We began with a helical minibinder of 71 residues, set against a hemerythrin-like domain-containing protein from Asticcacaulis.

The target sequence: MDIYGYIKKDHRRFEDLMEQVEKARTTAKRLDVFRTLKAELIIHAKAEEQSLYAAMDKATRSKAVEKKLDHTTEEHDEIEGFLKQISAASPSSDQWMIHFGELKHACAHHFEEEEGTLFEKAKGYFDAAQARQLAKDMDALKREMMADA

The starting design: MIKELKKEFKKYGLEDEFKAELKPFRKNFRSMVRLAKQNGNPKIVKEFYKRFTKLFGKLARRELRRYIKSR

This is the structural model for those sequences.
């Protein structure tokens, strides 16, 4: 599996976890699923920055690609901000649901943009073997971060 | 605001890019309307629309500025 398939697989899992949050029948279940989603989103974002984004930043001389990387990193920060707002809100409150909706929107925007234009730019820098190695790098980073959690 | 952003993207020939920006907004908004209906609160739907539209506008304008600078 290359880095593009690896990241897409994570994104589909996050979409599934967000759907589970929506369908949870109890506040306790909703919080349990959200806790899993929050932890995995944060680990994914940091591992992605330390693997794919770092490799692209090292490989590129294009200001457009550099600005794209800044943009996608900024989206990670925005997602983390919504995660904090949700965590700070009462689980049964309107505010919790509003911030969860904002998280979903930010994630959907980020996933679509990343799987589209960012991946197309990345494929200009990495051959198939390099893309497979990046997946191994990201997986190792995620396993390390999960062990430290 | 969405109509004005659509006109700006169209001005630069970026209608497909605008549709790509709008697609996740519409999908997410439908999902959150469903969740709000489960809780029976019309005011929360209105607040979702306001916040999602504001966030969409922020993200779409940022993409448009980036595209213009890369020309």
């Amino acid at each position: 599996m290359d880095i593009y398939g690896y990241i897409k697989k994570d994104h589909r899992r996050f979409e599934d976890l967000m759907e589970q949050v929506e369908k949870a029948r109890t506040t306790a279940k909703r919080l349990d699923v959200f806790r899993t989603l929050k932890a995995e989103l944060i680990i994914h974002a940091k591992a992605e920055e330390q693997s794919l984004y770092a490799a692209m930043d090292k490989a590129t001389r294009s200001k457009a690609v550099e600005k794209k990387l800044d943009h996608t990193t900024e989206e990670h920060d925005e997602i983390e901000g919504f995660l904090k707002q949700i965590s700070a809100a009462s689980p049964s409150s309107d505010q919790w649901m509003i911030h969860f909706g904002e998280l979903k929107h930010a994630c959907a925007h980020h996933f679509e943009e990343e799987e589209g234009t960012l991946f197309e730019k990345a494929k200009g820098y990495f051959d198939a073997a390099q893309a497979r190695q990046l997946a191994k790098d990201m997986d190792a980073l995620k396993r390390e971060m999960m062990a430290d959690a | 605001m969405i109509k004005e952003l659509k006109k700006e993207f169209k001005k630069y020939g970026l209608e497909d890019e605008f549709k790509a920006e709008l697609k996740p907004f519409r999908k997410n908004f439908r999902s959150m309307v469903r969740l709000a209906k489960q809780n029976g609160n019309p005011k929360i739907v209105k607040e979702f629309y306001k916040r999602f539209t504001k966030l969409f506008g922020k993200l779409a304008r940022r993409e448009l500025r980036r595209y213009i600078k890369s020309r």

The binder lay with its second and third helices across a helical face of the target. Its Leu35, Ile44 and Phe48 gathered around the target's Met97, while its Phe25 and Leu55 rested on the target's His105. Farther along the third helix, binder Lys58 and Arg62 paired with target glutamates.

All the structures were computed, so every effect on binding is a prediction rather than a measurement. Each mutant was compared with the parent sequence, the best design up to that point. Changes always refer to binder residues.

## Mutant 1

In the Leu35Phe/Asn41Lys mutant, the predicted hold on the target was much stronger. Leucine had touched the target's Glu22 and Met97, and the larger ring also reached Arg30 and Phe100. In the binder's adjoining loop, lysine turned a hydrogen bond with target Asp94 into a salt bridge, bonded to the Ser92 backbone and lay against Met97. Either change could have driven the gain, and both entered the parent sequence.

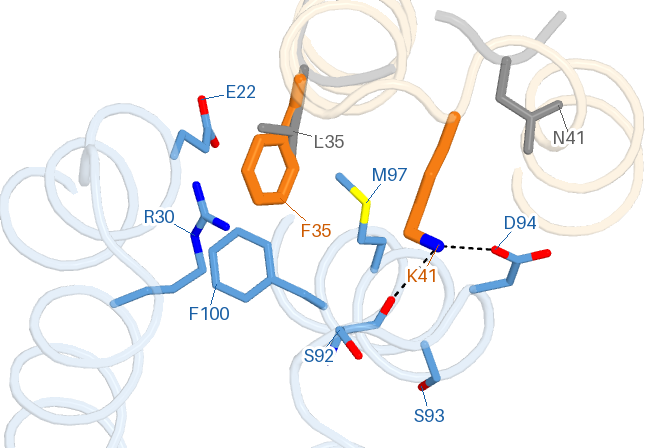
Leu35Phe/Asn41Lys near target Glu22, Arg30, Asp94, Met97 and Phe100, with old side chains gray, new ones orange and target residues blue. In every panel, a dashed line is a polar contact in that particular model; some don't hold up in repeat predictions, and the text doesn't count them.

## Mutant 2

The Ala36Asn/Ile44Val mutant was predicted to bind far less strongly. Alanine had grazed the target's Met97, and isoleucine had sat against Asp94 and Met97. The mutant could not be placed reliably, leaving it unclear whether the added polar group or the shorter side chain mattered more.

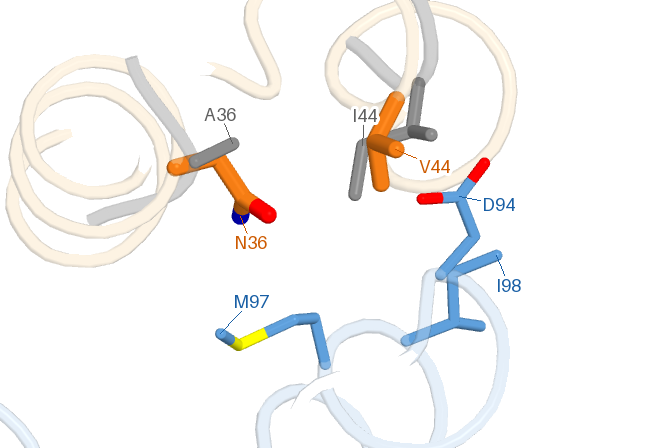
Ala36Asn/Ile44Val with target Asp94, Met97 and Ile98.

## Mutant 3

The modeling suggested that Phe25Ile/Phe35Gly greatly loosened binding. It removed one ring from the target's His105 and another from the patch around Met97 and Phe100. No dependable binding arrangement emerged. Glycine both empties space and destabilizes helices, though its share of the loss was not isolated.

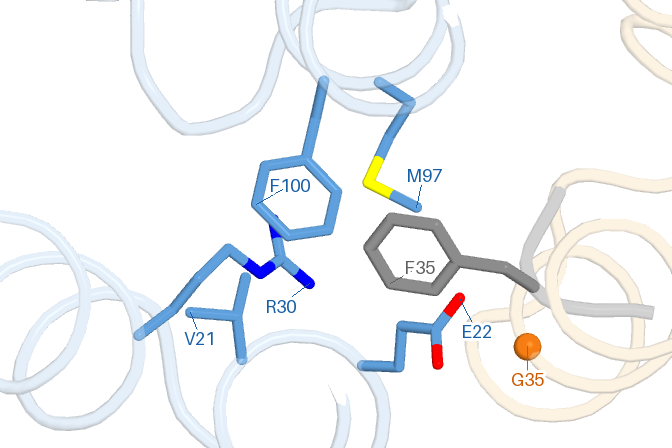
Phe35Gly with target Glu22, Arg30, Met97 and Phe100.

## Mutant 4

Computed binding for Asn28Phe/Ile44Asp seemed far weaker than for the parent sequence. Asparagine had only brushed the target's Lys104, His105 and Ala108. The mutant's position was uncertain, but the ring may have crowded that spot, or aspartate may have been repelled by target Asp94.

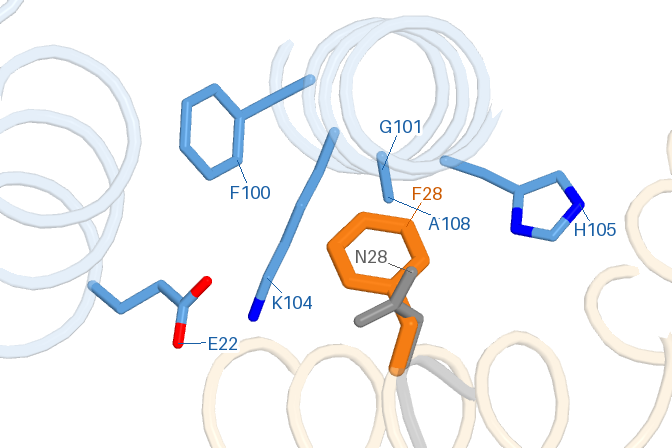
Asn28Phe, laid onto the earlier design's pose, with target Gly101, Lys104, His105 and Ala108.

## Mutant 5

For Ser31Tyr/Glu47Tyr, the model expected binding to fall. The small serine had hydrogen-bonded to the target's Glu22 and Lys104, whereas tyrosine merely skimmed Lys104. Position 47 met target Ile98 as before, so those lost bonds were a plausible cause.

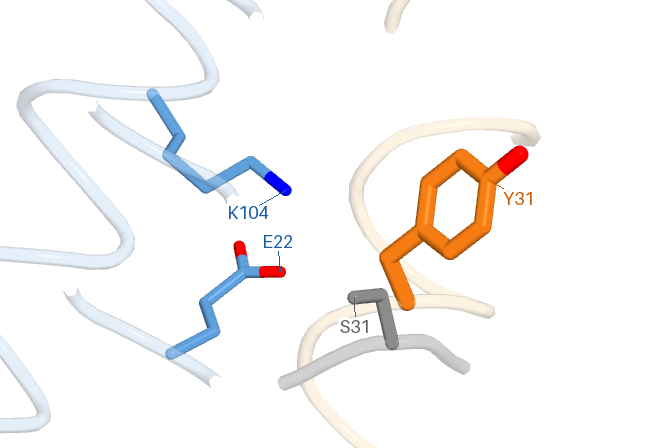
Ser31Tyr with target Glu22 and Lys104.

## Mutant 6

With Lys41His/Phe48Tyr, the modeled grip was weaker. Histidine hydrogen-bonded to the target's Asp94 but gave up the salt bridge and the bond to Ser92. Tyrosine kept the packing against target Met97 and Ile98 and added a hydrogen bond to the Met97 backbone, yet the pair still lost ground.

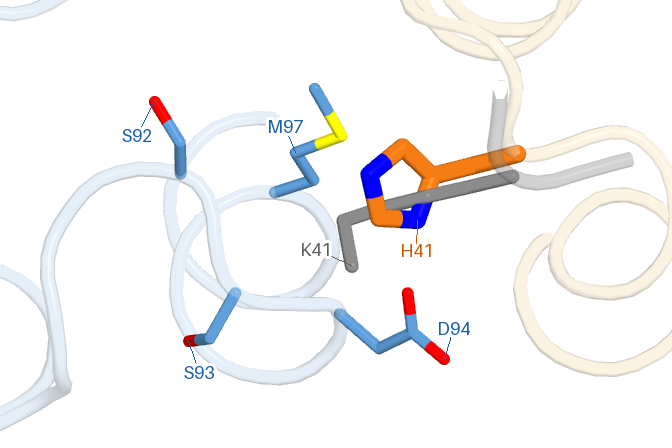
Lys41His with target Ser92, Asp94 and Met97.

## Mutant 7

The Phe35His mutant was expected to bind less strongly. Histidine stayed against the target's Glu22 and Met97, even bonding to the Glu22 backbone, but no longer reached Arg30 or Phe100. This single change suggested that broad nonpolar coverage was worth more here than a hydrogen bond.

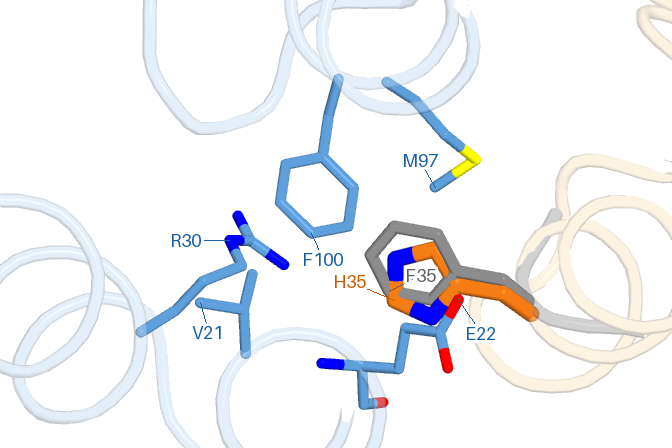
Phe35His with target Glu22, Arg30, Met97 and Phe100.

## Mutant 8

The modeled complex suggested that Ala20Gly/Glu63Ile left binding about the same. Position 20 hardly met the target's Glu112 in either form. Isoleucine lost glutamate's hydrogen bond to target His71 and most of its contact with His109, but removed a negative charge near Glu75 and Glu113. Those effects may have canceled.

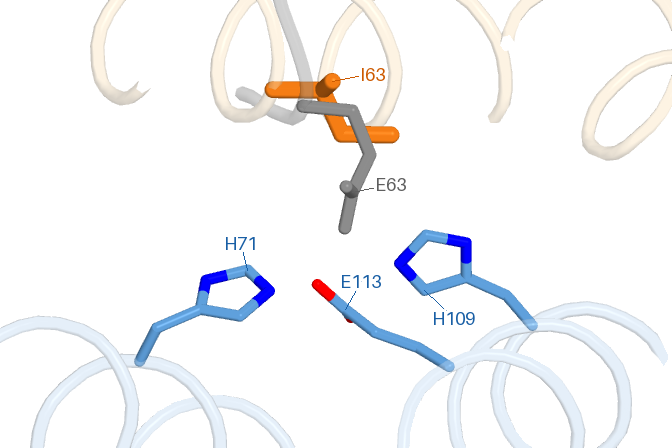
Glu63Ile with target His71, His109 and Glu113.

## Mutant 9

Predicted binding for Arg62Val seemed roughly level with the parent sequence. Valine gave up arginine's salt bridge to the target's Glu78 and scarcely reached His71. That ion pair apparently contributed little, as often happens when water competes for the charges.

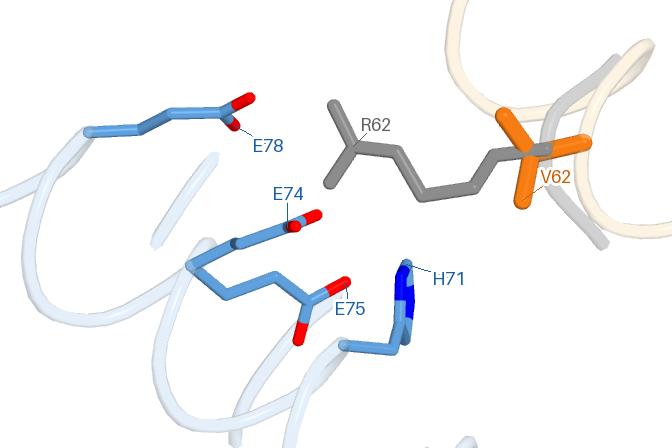
Arg62Val with target His71, Glu74, Glu75 and Glu78.

## Mutant 10

For Glu63Asp, the model expected binding to rise. The shorter side chain hydrogen-bonded to the target's His109 instead of His71. It remained near target Glu75 and Glu113, so better bonding geometry was a likelier explanation than relief of repulsion. Asp63 joined the parent sequence.

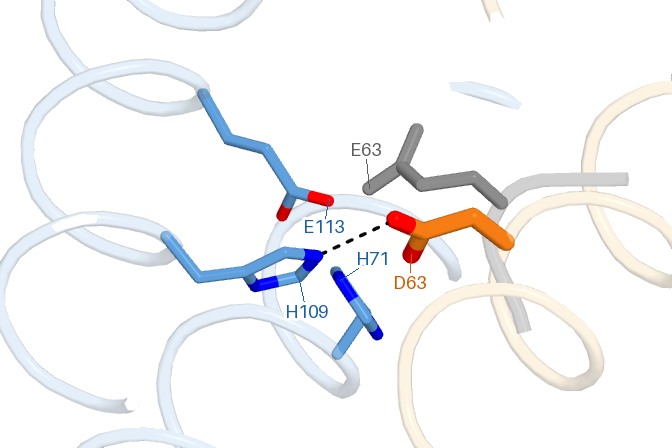
Glu63Asp with target His71, His109 and Glu113.

## Mutant 11

In the Ile44Val mutant, the predicted hold was weaker. Valine stayed against the target's Asp94 but traded Met97 for Ile98. Isoleucine's extra carbon apparently helped it reach the methionine, and its removal may also have contributed to the result for Ala36Asn/Ile44Val.

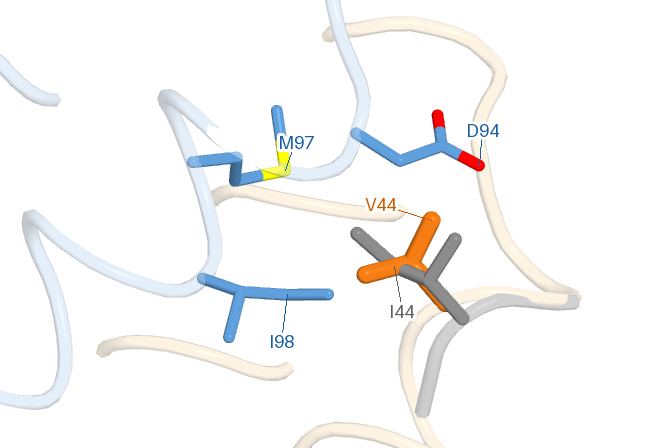
Ile44Val with target Asp94, Met97 and Ile98.

## Mutant 12

The Pro24Ile/Lys69Glu mutant was predicted to bind more strongly. Proline had made only glancing contact, whereas isoleucine settled against the target's His105, Ala108, His109 and Glu112 and may have steadied the binder's second helix. Glutamate just brushed target Lys67, with a complementary charge. The new packing was the more visible explanation, but the changes came together and both were carried forward.

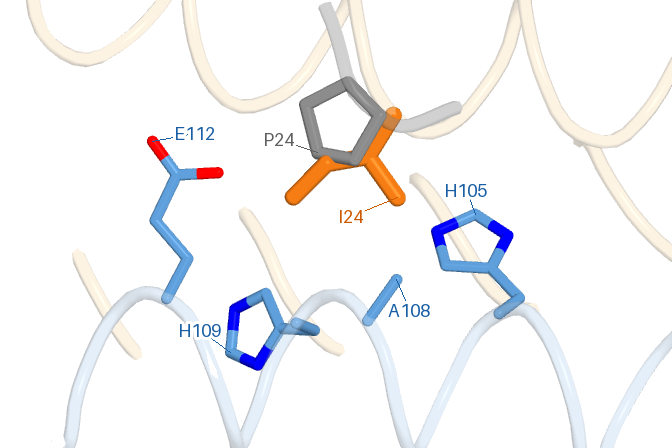
Pro24Ile with target His105, Ala108, His109 and Glu112.

## Mutant 13

The modeling suggested that Phe52His/Lys58Arg loosened binding. Histidine left the target's Gly101 and Glu102 to hydrogen-bond with His105, and arginine failed to keep lysine's salt bridge to Glu78. Binder Phe48 also slipped off target Met97 and Ile98, so disturbed central packing may have been responsible.

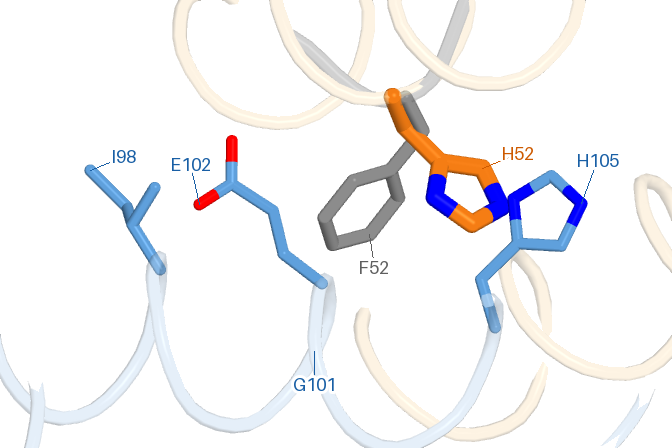
Phe52His with target Ile98, Gly101, Glu102 and His105.

## Mutant 14

Computed binding for Ile24Val/Phe35Arg seemed far below that of the parent sequence. Valine retained only the target's Ala108 from isoleucine's patch. Arginine lay against target Glu22 and Lys23, abandoning Arg30, Met97 and Phe100. Packing thus thinned at two separate sites, and both losses probably mattered.

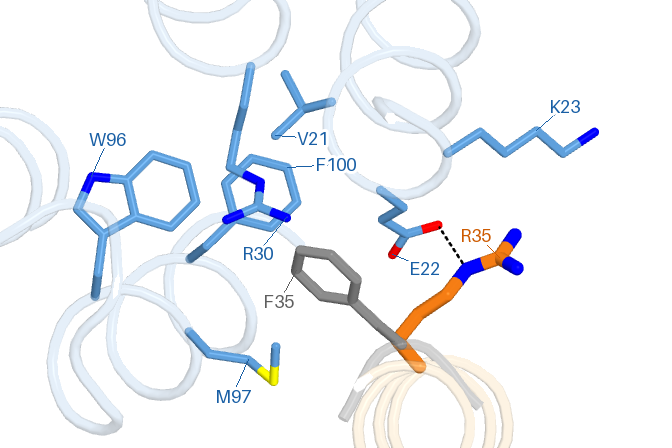
Phe35Arg with target Glu22, Lys23, Arg30, Met97 and Phe100.

## Mutant 15

For Lys41His alone, the model expected binding to fall sharply. Histidine hydrogen-bonded to the target's Ser92 backbone and Asp94 and still touched Met97, but the salt bridge was gone. Binder Phe25 and Asn28 also lost contact with target His105. Both mutants carrying His41 therefore pointed to the value of a full positive charge beside Asp94.

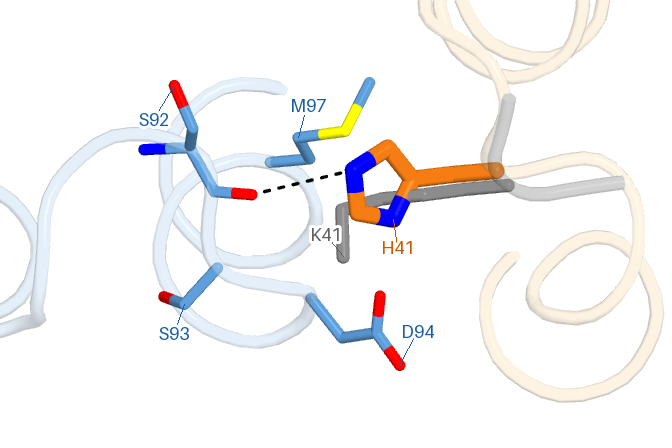
Lys41His with target Ser92, Asp94 and Met97.

## Mutant 16

With Leu59Phe/Glu69Asp, the modeled grip was essentially unchanged. Phenylalanine kept leucine's contact with the target's His109 and added His105 and Ala106, while either acid only grazed Lys67. The contacts did not explain why the wider packing brought no gain.

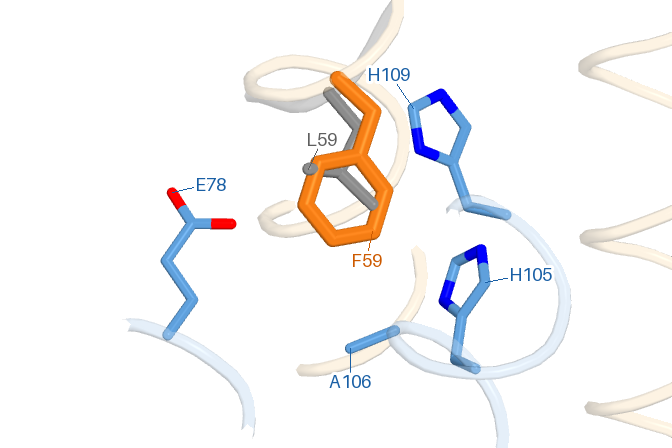
Leu59Phe with target His105, Ala106 and His109.

## Mutant 17

The Lys27Glu/Arg66Leu mutant was expected to bind more strongly. Position 27 had no lasting target contact in either form. Arginine had bonded to the target's His71 and Glu113 but sat near the like-charged Lys68. Leucine instead nestled against target Lys67, Lys68 and His71, and binder Asp63 gained a hydrogen bond to His71. Covering the lysines' carbon chains without repelling their tips may have helped, although Glu27 could also have contributed. Both changes entered the parent sequence.

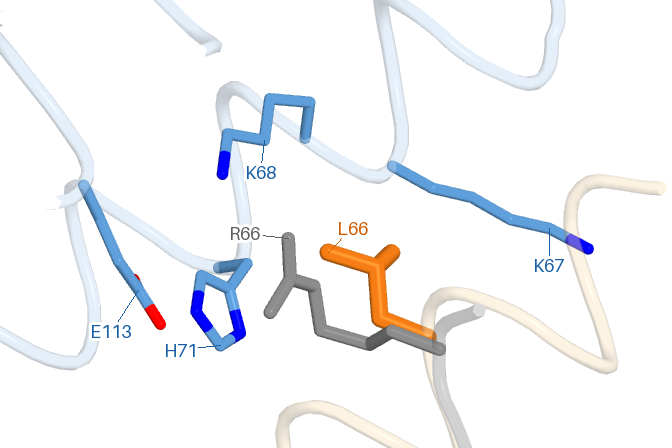
Arg66Leu with target Lys67, Lys68, His71 and Glu113.

## Mutant 18

The modeled complex suggested that Glu47Arg/Arg62Glu loosened binding. Arg47 stayed on the target's Ile98 and gained a salt bridge to Asp94. Glu62, however, lost arginine's bridges to target Glu74 and Glu78 and put a negative charge near Glu75. Since neutral valine had been tolerated there, repulsion seemed a likelier cause than the missing bridges.

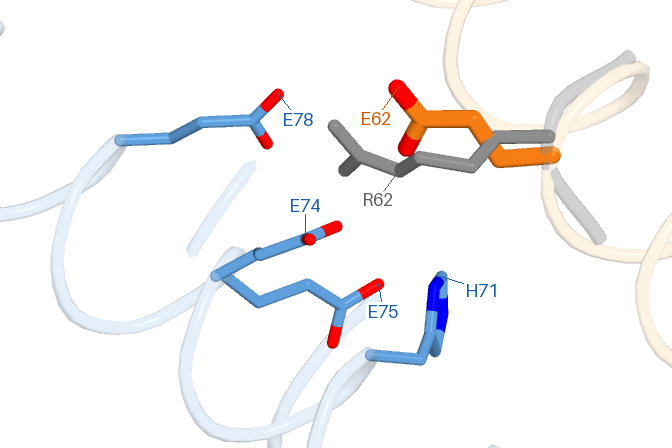
Arg62Glu with target His71, Glu74, Glu75 and Glu78.

## Mutant 19

Predicted binding for Gln38Ile/Phe48Leu seemed about level with the parent sequence. Position 38 lost a faint contact with the target's Glu22, and leucine kept Ile98 while releasing Met97. A smaller hydrophobic side chain apparently sufficed at position 48, at least in this pair.

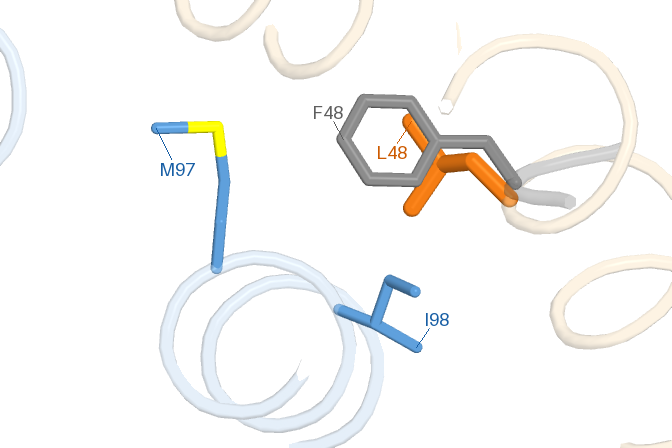
Phe48Leu with target Met97 and Ile98.

## What the target wanted

The best design overall was mutant 17: MIKELKKEFKKYGLEDEFKAELKIFRENFRSMVRFAKQNGKPKIVKEFYKRFTKLFGKLARRDLRLYIESR

It carried Pro24Ile/Lys27Glu/Leu35Phe/Asn41Lys/Glu63Asp/Arg66Leu/Lys69Glu. Its interface was modeled with confidence, and its predicted binding was far stronger than at the start.

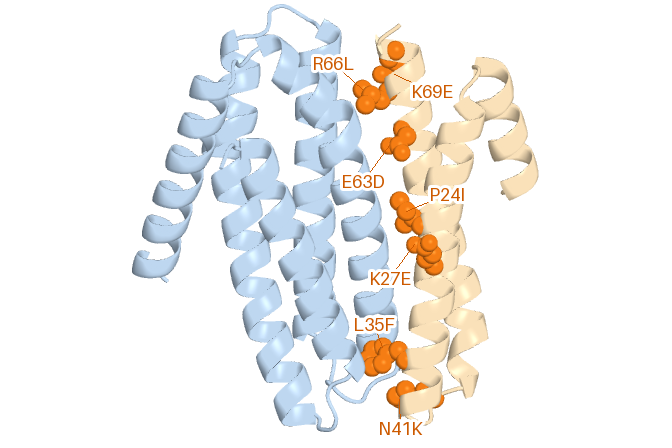
The final complex, with the target pale blue, the binder pale orange and side chains that differ from the start as orange spheres.

The predictions favored close packing around the target's Met97, Ile98 and Phe100, supplied by phenylalanine at binder position 35, isoleucine at 44 and a hydrophobic side chain at 48. Beside that patch, they favored lysine at 41 to pair with target Asp94, and a short aspartate at 63 to bond with target His109 and His71. Evidence from paired changes also supported isoleucine at 24 against target Ala108, leucine at 66 against target Lys67 and Lys68, and keeping the binder's Ser31, Phe25 and Phe52.

They disfavored shrinking positions 35 or 44, making them polar, replacing Lys41 with histidine and, less certainly, placing an acid at 62 among the target's glutamates. An added hydrogen bond did not make up for reduced packing at position 35, and the worth of a salt bridge depended on its site: the one from binder Lys41 appeared important, while those from Arg62 seemed dispensable.